# Fitting a nanobody to a winged helix regulator

How does a binder grip a surface where charged side chains, exposed backbone and a few greasy groups lie side by side? Water already satisfies the polar groups, so any that the binder buries need a suitable new partner. That is the problem posed by our target, a winged helix-turn-helix transcriptional regulator from Bacillota.

Target sequence: MLKIKCPVGITQNIIAGKWKLVIIWTLKDGVLRFNELLRALPEIRQGYLTQQLRELERDGLVHREVYREVPPKVEYSLTDMGHKFLKVMDKMFE

Starting nanobody: EVQLVESGGGLVQPGGSLRLSCAASGYTFNGYAMGWYRQAPGKGREFVAAILYADDGKYADSVKGRFTISRDNSKNTVYLQMNSLRAEDTAVYYCAAARRYGSEPDYWGQGTQVTVSS

In silico complex, binder last:
């Protein structure tokens, strides 16, 4: 079973699915930028975090907002569905 | 551009009620923690209440039980219901938005005056 806050299981292949849960949980308290997510998850590789965020966005759990300024500011947050998923997670681990 | 626009302030007698509103635009409202702060003449700005997404809210001890923060994520609006108002509640009330619950606000409104006087 993946730990809510701890990053790894026995091998990286076993933990591949856990990063999505950890990312969602990390976003529970608000909005983060990419480097802030990377810092909060020190064991994830940068390219893998990018891939996981793209999949979470495509699946409707994470919202990616780009503010047009120089340099551009990118923020990640939970969607309404992402918040509903958090409620399910909370009940599973009560 | 991020805008937070407060409304609903005014003059009210002690024991009365007011409801403040804050209309937000220009950012991902649902992702931000929203809050209310106030500043009385000659004093610093102090925390009043904060709310994340759909929780029960957090309150300063001086307003707990009298004030209620709420938000309508479909209208990008946060509210402060103020009941049992006292002269000490007289202040300019500011709406604020923070990326992280419990952190310093990233955006501030212009403020709305609340005056509690006979």
């Amino acid at each position: 079973m993946l730990k809510i806050k701890c990053p790894v299981g026995i091998t990286q292949n076993i933990i591949a699915g856990k990063w999505k849960l950890v990312i969602i949980w990390t976003l529970k308290d608000g909005v983060l930028r990419f480097n802030e997510l990377l810092r909060a998850l020190p064991e994830i590789r940068q390219g893998y975090l990018t891939q996981q965020l793209r999949e979470l966005e495509r699946d409707g759990l994470v919202h990616r907002e780009v503010y047009r300024e120089v340099p551009p500011k990118v923020e990640y947050s939970l969607t309404d569905m992402g918040h509903k998923f958090l409620k399910v997670m909370d009940k599973m681990f009560e | 551009e991020v805008q937070l626009v407060e409304s609903g302030g005014g003059l009210v007698q002690p024991g009365g009620s007011l409801r403040l509103s804050c209309a937000a635009s220009g950012y991902t409202f649902n992702g931000y923690a929203m809050g209310w702060y106030r500043q009385a003449p000659g004093k610093g700005r102090e925390f009043v209440a904060a709310i994340l997404y759909a929780d029960d809210g957090k309150y300063a001890d001086s307003v707990k039980g009298r004030f209620t923060i709420s938000r309508d994520n479909s209208k990008n609006t946060v509210y402060l219901q103020m009941n049992s108002l006292r002269a000490e509640d007289t202040a300019v009330y500011y709406c604020a938005a923070a990326r992280r619950y419990g952190s310093e606000p990233d955006y501030w409104g212009q403020g709305t005056q609340v005056t509690v006087s006979s």

Numbering runs sequentially along each chain, without an antibody scheme, and CDR1 to CDR3 are the nanobody's binding loops. Every structure here is computed, so read each effect on binding as a prediction, not a measurement.

## 1. Y53A and Y101R

Tyr53 in CDR2 hydrogen-bonds to target Asp80 and rests on target His83. Tyr101 in CDR3 pairs backbone to backbone with target Asp29. What is your verdict on these swaps: tighter, looser or the same binding?

Result: Tighter, by prediction, and both swaps carry forward. Ala53 keeps only the histidine contact. Arg101 retains the backbone pairing, adds a salt bridge to target Asp29 and bonds to the backbone of target Lys28. Matching that acid plausibly helps, though neither swap is tested alone.

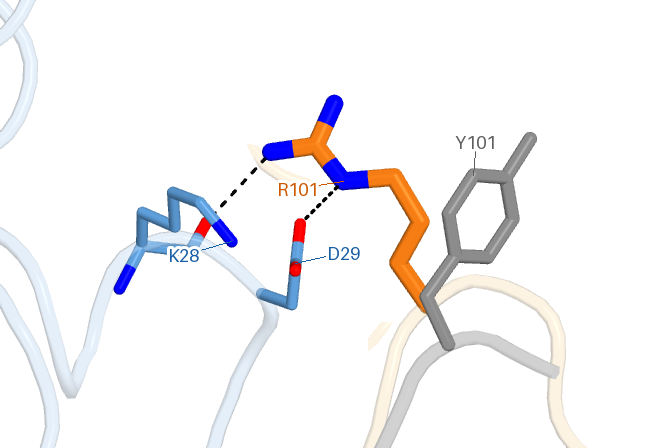
Y101R beside target Lys28 and Asp29, with the old side chain gray, the new one orange and target residues blue. Each close-up shows one of several predicted models, with close polar atoms joined by dashes; the text goes by what most predictions agree on, which may be fewer bonds.

## 2. Y27K, A53L and R99H

Tyr27 in CDR1 lies against target Tyr67 and bonds to target Glu69 and Lys73. Ala53 touches target His83, while Arg99 in CDR3 holds target Val31 and Glu36. Is this mutant a stronger or weaker binder than the best design so far?

Result: Much weaker, the prediction says. No reliable bound arrangement emerges, so contacts cannot tell us which swap is responsible.

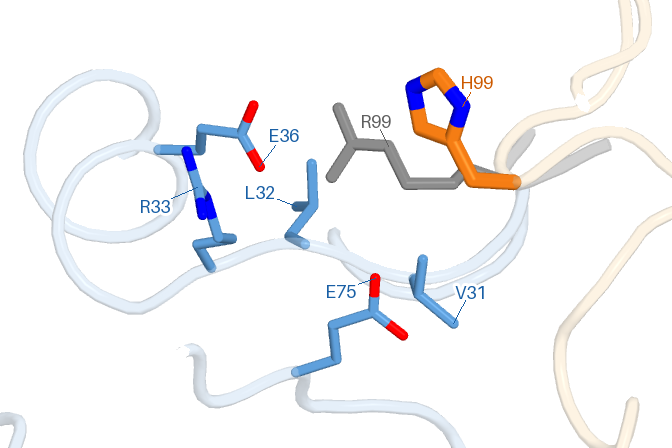
R99H near target Val31, Arg33, Glu36 and Glu75.

## 3. L52I and R100T

Leu52 in CDR2 touches target Asp29 and His83. Arg100 in CDR3 lies along target Asp29, Gly30 and Leu32, bonding to the glycine's backbone. True or false: these swaps would impair recognition?

Result: True, recognition is predicted to suffer. Ile52 and Thr100 each touch only target Asp29. Both branch close to the backbone and probably lack the reach of the residues they replace.

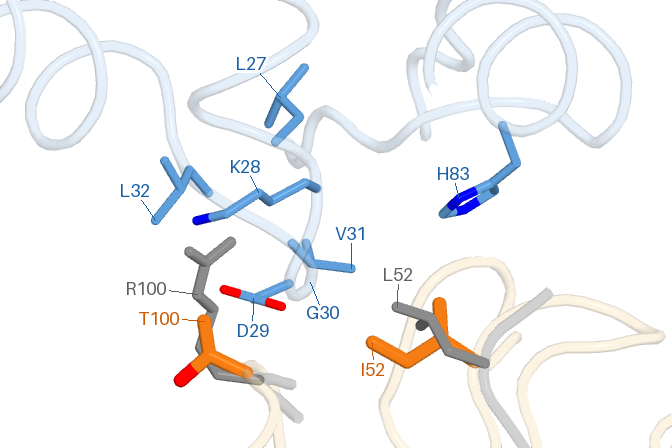
R100T and L52I with target Asp29, Gly30, Leu32 and His83.

## 4. Y27D and Y32K

Tyr27 contacts target Tyr67, Glu69 and Lys73. Tyr32, also in CDR1, covers target Val31 and hydrogen-bonds to target Glu75. If we replace both rings with charges, do we lose affinity?

Result: Probably, though the prediction is uncertain. Asp27 and Lys32 contact only target Tyr67. Tyrosine offers a broad face and a hydrogen bond together, which charge alone may not replace.

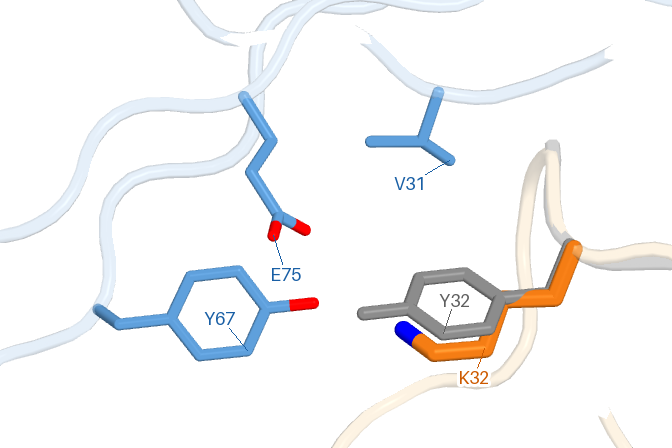
Y32K among target Val31, Tyr67 and Glu75.

## 5. T28V, Y32E and A54E

Thr28 in CDR1 bonds to target Glu65 and, through its backbone, to target Tyr67. Tyr32 meets target Val31 and Glu75, while Ala54 in CDR2 has no lasting partner. How do these swaps change affinity?

Result: They are expected to lower it sharply. The mutant cannot be placed on the target with confidence. Valine lacks threonine's hydroxyl, and the added glutamates may be repelled by the target's acids.

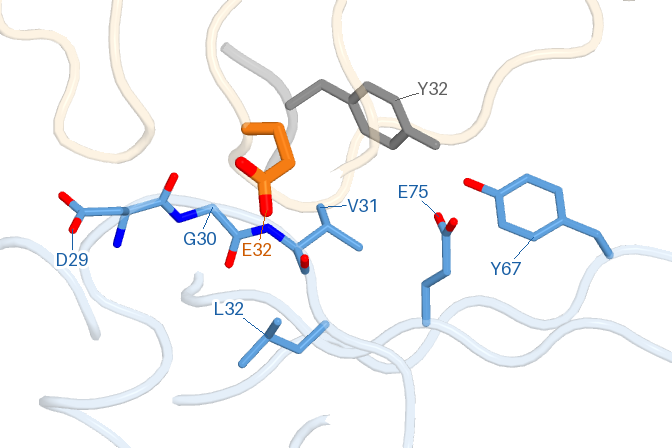
Y32E laid onto the earlier design's pose, near target Val31, Tyr67 and Glu75.

## 6. T28S and A54K

Again we start with Thr28 bonded to target Glu65 and Tyr67, and Ala54 unengaged. Would these swaps hurt how the binder sticks?

Result: No, they are predicted to help, and both carry forward. Ser28 keeps both bonds and settles against target Glu65, while Lys54 grazes target Asp80. Binder Arg99 gains a salt bridge to target Glu75. The smaller side chain may fit better, and extra positive charge may suit the acidic surroundings.

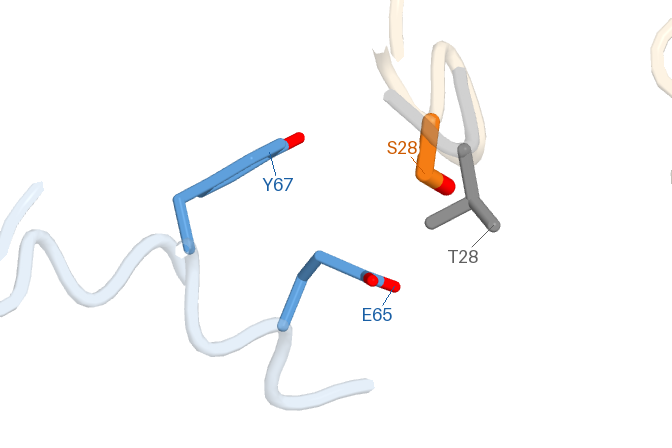
T28S beside target Glu65 and Tyr67.

## 7. R100W and R101Q

Arg100 bonds to the backbone of target Thr26 and Gly30, and Arg101 forms a salt bridge with target Asp29. Your verdict: tighter, looser or the same?

Result: Far looser in the computed comparison. Trp100 covers the same target loop without those hydrogen bonds, and Gln101 keeps its backbone pairing but loses the salt bridge. Covering this loop seems insufficient without the arginines' polar contacts.

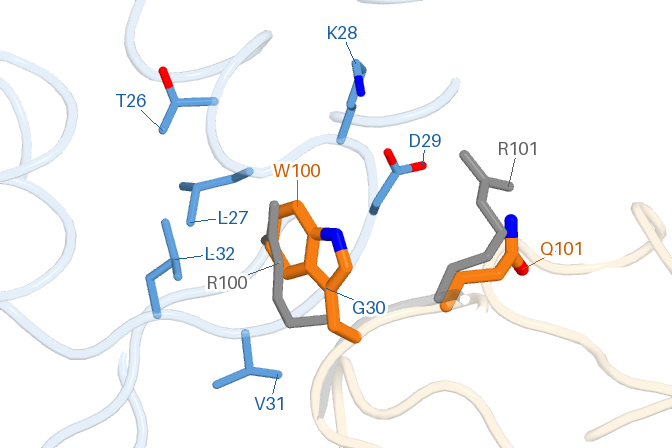
R100W and R101Q along the target stretch from Thr26 to Leu32.

## 8. N30I, A33P and S103E

Asn30 in CDR1 touches and hydrogen-bonds to target His63. Neither Ala33 in CDR1 nor Ser103 in CDR3 makes steady contact. Is this mutant stronger or weaker than the best design so far?

Result: Stronger, as modelled, and all three swaps carry forward. Ile30 leans on target His63 without the bond, Pro33 brushes target Asp29 and Gly30, and Glu103 stays free. Binder Lys54 gains a backbone bond to target Asp80. A nonpolar contact may cost less to bury, and proline may stiffen the loop, but the credit cannot be divided.

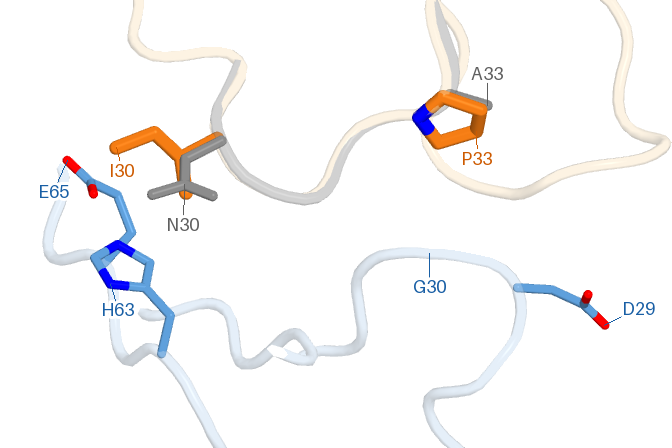
N30I and A33P with target Asp29, Gly30 and His63.

## 9. S28T and I30R

Ser28 bonds to target Glu65 and Tyr67, and Ile30 rests on target His63. Suppose we claim these swaps impair recognition. Is that true?

Result: True, predicted recognition declines. Arg30 still touches the histidine but finds no salt bridge. Thr28 loses the bond to target Glu65, and binder Lys54 loses its bond to target Asp80. Threonine makes that glutamate bond in earlier designs, so its fit probably depends on the surrounding loop.

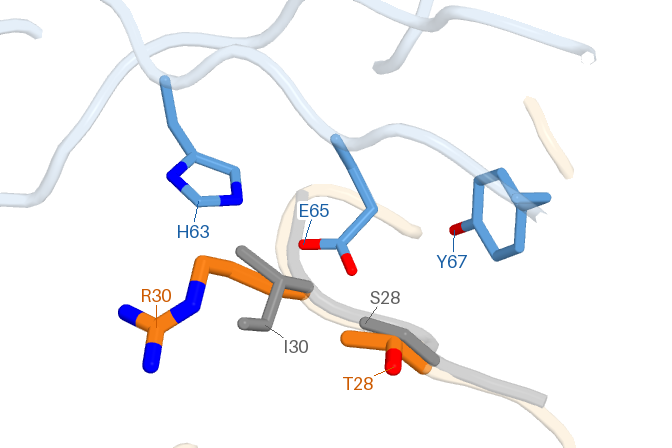
S28T and I30R facing target His63, Glu65 and Tyr67.

## 10. I30Y and R99K

Ile30 touches target His63. Arg99 pairs with the backbone of target Val31 and bridges target Glu36 and Glu75. If we make these swaps, do we lose affinity?

Result: No, predicted affinity is about the same, and the best design so far stays. Lys99 keeps the backbone pairing but loses both salt bridges, while Tyr30 reaches target His63 and Thr79. Either the added contact offsets the loss, or those bridges contribute little.

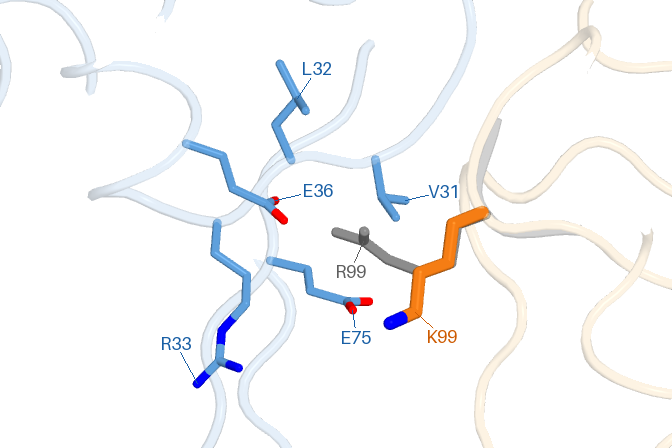
R99K near target Val31, Glu36 and Glu75.

## 11. Y27W and R99K

Tyr27 lies against target Tyr67 and Lys73, hydrogen-bonding to the lysine. Arg99 bridges target Glu36 and Glu75. How does this pair of swaps change affinity?

Result: It lowers predicted affinity. Lys99 again loses both bridges, Trp27 touches only target Tyr67, and binder Ser28 loses its bond to target Glu65. Since the previous mutant tolerates R99K, suspicion falls on tryptophan, although binder Tyr30 may mask a cost there.

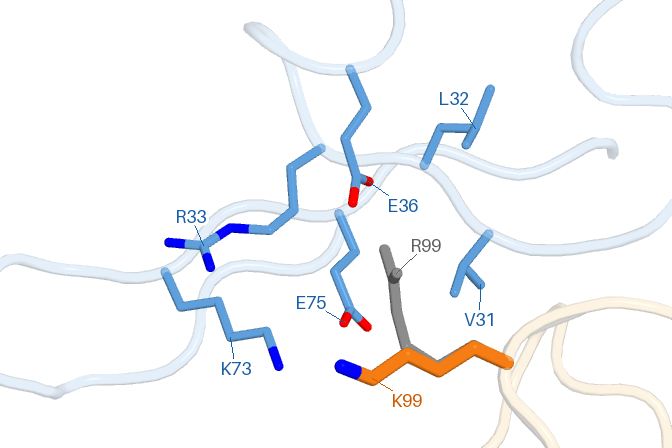
R99K with target Val31, Glu36, Lys73 and Glu75.

## 12. Y32K and R101Y

Tyr32 meets target Val31 and Glu75. Arg101 holds target Asp29 and the backbone of target Lys28. Would these swaps hurt how the binder sticks?

Result: Yes, they are predicted to hurt badly. Lys32 bonds to target Tyr67 and forms a salt bridge with target Glu75, but binder Arg99 loses its own bridge to that acid. Tyr101 gives up arginine's salt bridge and its bond to target Lys28. The new charge pair may simply displace an existing one, leaving the other losses uncompensated.

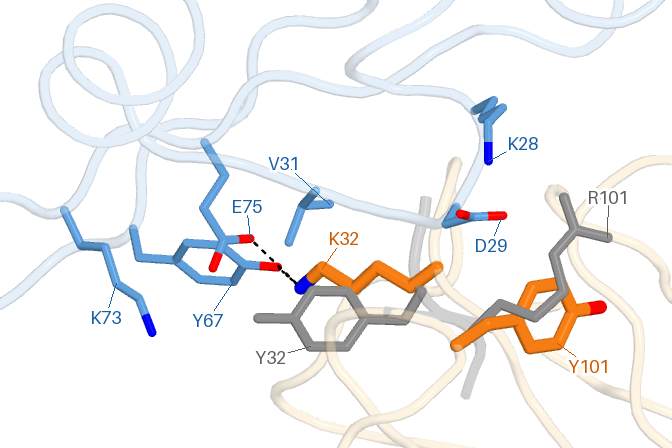
Y32K and R101Y with target Lys28, Asp29, Tyr67 and Glu75.

## 13. S28L, G31T and D56Y

Ser28 bonds to target Glu65 and Tyr67. Gly31 in CDR1 skims target Gly30, Val31 and Ser77, and Asp56 in CDR2 just reaches target Lys87. What is the verdict: tighter, looser or the same?

Result: Far looser, by prediction, with no trustworthy pose to inspect. Leucine removes a hydroxyl, and two enlarged side chains may crowd CDR1, but that remains conjecture.

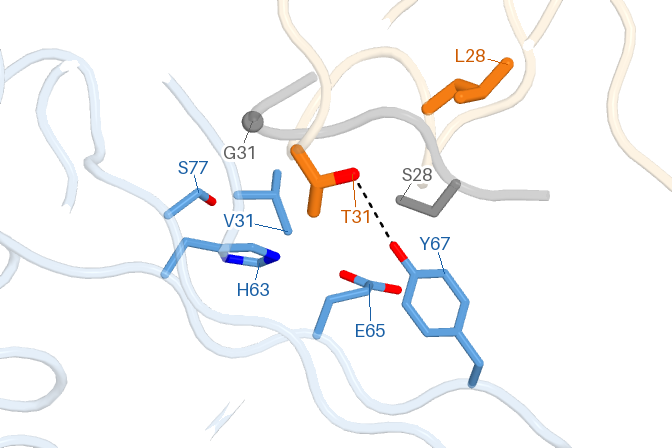
G31T and S28L near target Val31, Glu65, Tyr67 and Ser77.

## 14. Y27M, S28T and G31A

Tyr27 and Ser28 together hold target Glu65, Tyr67 and Lys73, while Gly31 lightly meets the surface around target Val31. Is this mutant stronger or weaker than the best design so far?

Result: It is expected to be much weaker, and its placement is uncertain. Methionine cannot supply tyrosine's ring or hydroxyl, and even alanine may disturb a loop shaped around glycine.

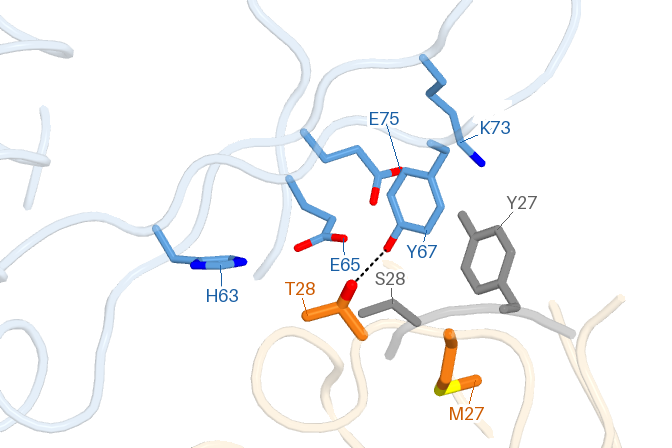
S28T and Y27M beside target Glu65, Tyr67 and Lys73.

## 15. I30T and L52N

Ile30 rests on target His63, and Leu52 on target Asp29 and His83. True or false: making both positions polar would impair recognition?

Result: True, and the predicted loss is large. No dependable complex emerges. Earlier designs accommodate polar Asn30, so losing the nonpolar Leu52 may matter more, though no mutant isolates it.

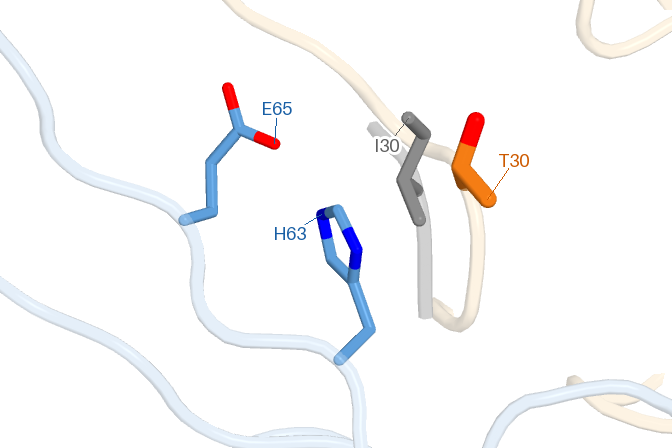
I30T laid onto the earlier design's pose, beside target His63 and Glu65.

## 16. G31W, A53R and D56K

Gly31 skims target Gly30, Val31 and Ser77, Ala53 touches target His83, and Asp56 grazes target Lys87. If we enlarge all three, do we lose affinity?

Result: Yes, computed affinity falls steeply. Trp31 bonds to target His63, Arg53 forms a salt bridge with target Asp80, and Lys56 finds no steady partner. Meanwhile, binder Ser28 lets go of target Glu65 and no longer nestles against target Tyr67. The bulky ring probably gains its contacts by displacing CDR1.

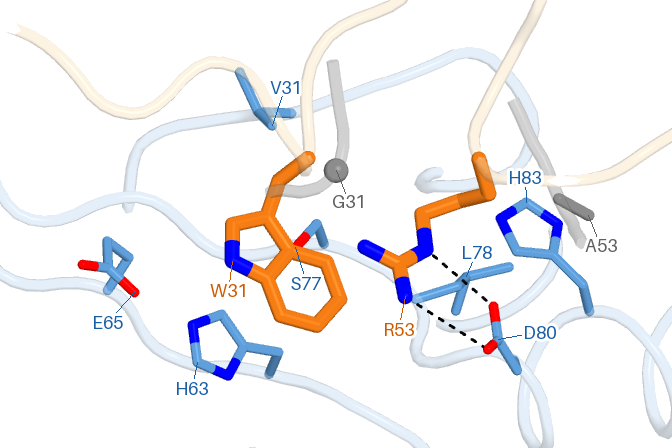
G31W and A53R with target His63, Ser77, Asp80 and His83.

## 17. I30V, G31L and R101Y

Ile30 touches target His63, Gly31 lies near target Val31, and Arg101 holds target Lys28 and Asp29. How do these swaps change affinity?

Result: They are predicted to lower it greatly. Leu31 presses on target His63 and Glu65, Val30 loses steady contact, and Tyr101 lacks arginine's salt bridge. Binder Tyr27 and Ser28 lose their bonds to target Lys73 and Glu65, again suggesting that bulk at position 31 unsettles its neighbours.

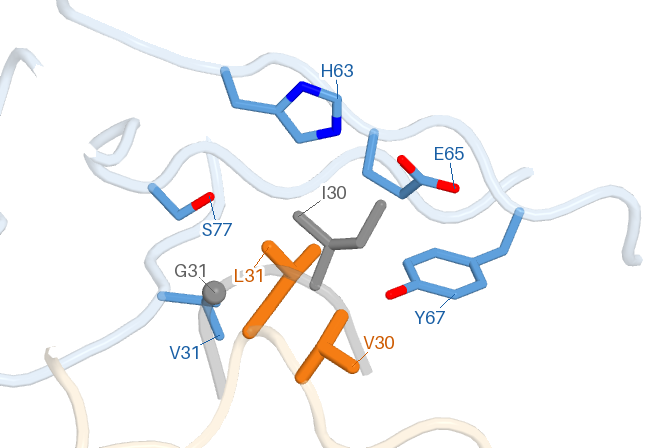
G31L and I30V near target Val31, His63 and Glu65.

## The resulting design

Mutant 8 is the overall best, predicted to bind far better than the start. It carries T28S, N30I, A33P, Y53A, A54K, Y101R and S103E.

Final sequence: EVQLVESGGGLVQPGGSLRLSCAASGYSFIGYPMGWYRQAPGKGREFVAAILAKDDGKYADSVKGRFTISRDNSKNTVYLQMNSLRAEDTAVYYCAAARRRGEEPDYWGQGTQVTVSS

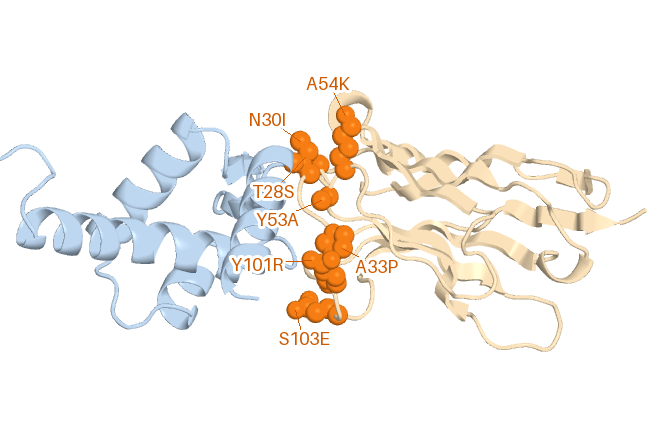
The whole final complex, with the target pale blue, the binder pale orange and side chains that differ from the start as orange spheres.

## What this target wants from a binder

In CDR3, the predictions favor arginines at 99, 100 and 101, which combine hydrogen bonds to the target's backbone with salt bridges to target Asp29, Glu36 and Glu75. Lysine at 99 holds level only alongside I30Y.

In CDR1, they favor tyrosine at 27 for target Tyr67 and Lys73, serine at 28 for target Glu65, and tyrosine at 32 for target Val31 and Glu75. Position 30 suits isoleucine, or perhaps tyrosine, against target His63, and position 31 is best left as glycine. In CDR2, nonpolar Leu52 and Ala53 meet target His83, with Lys54 near target Asp80.

The predictions argue against enlarging binder Gly31, replacing Tyr27 or Tyr32, or giving up the reach and charge of Arg100 and Arg101. These preferences are inferred from combined swaps, and they suggest judging each new contact by what it displaces.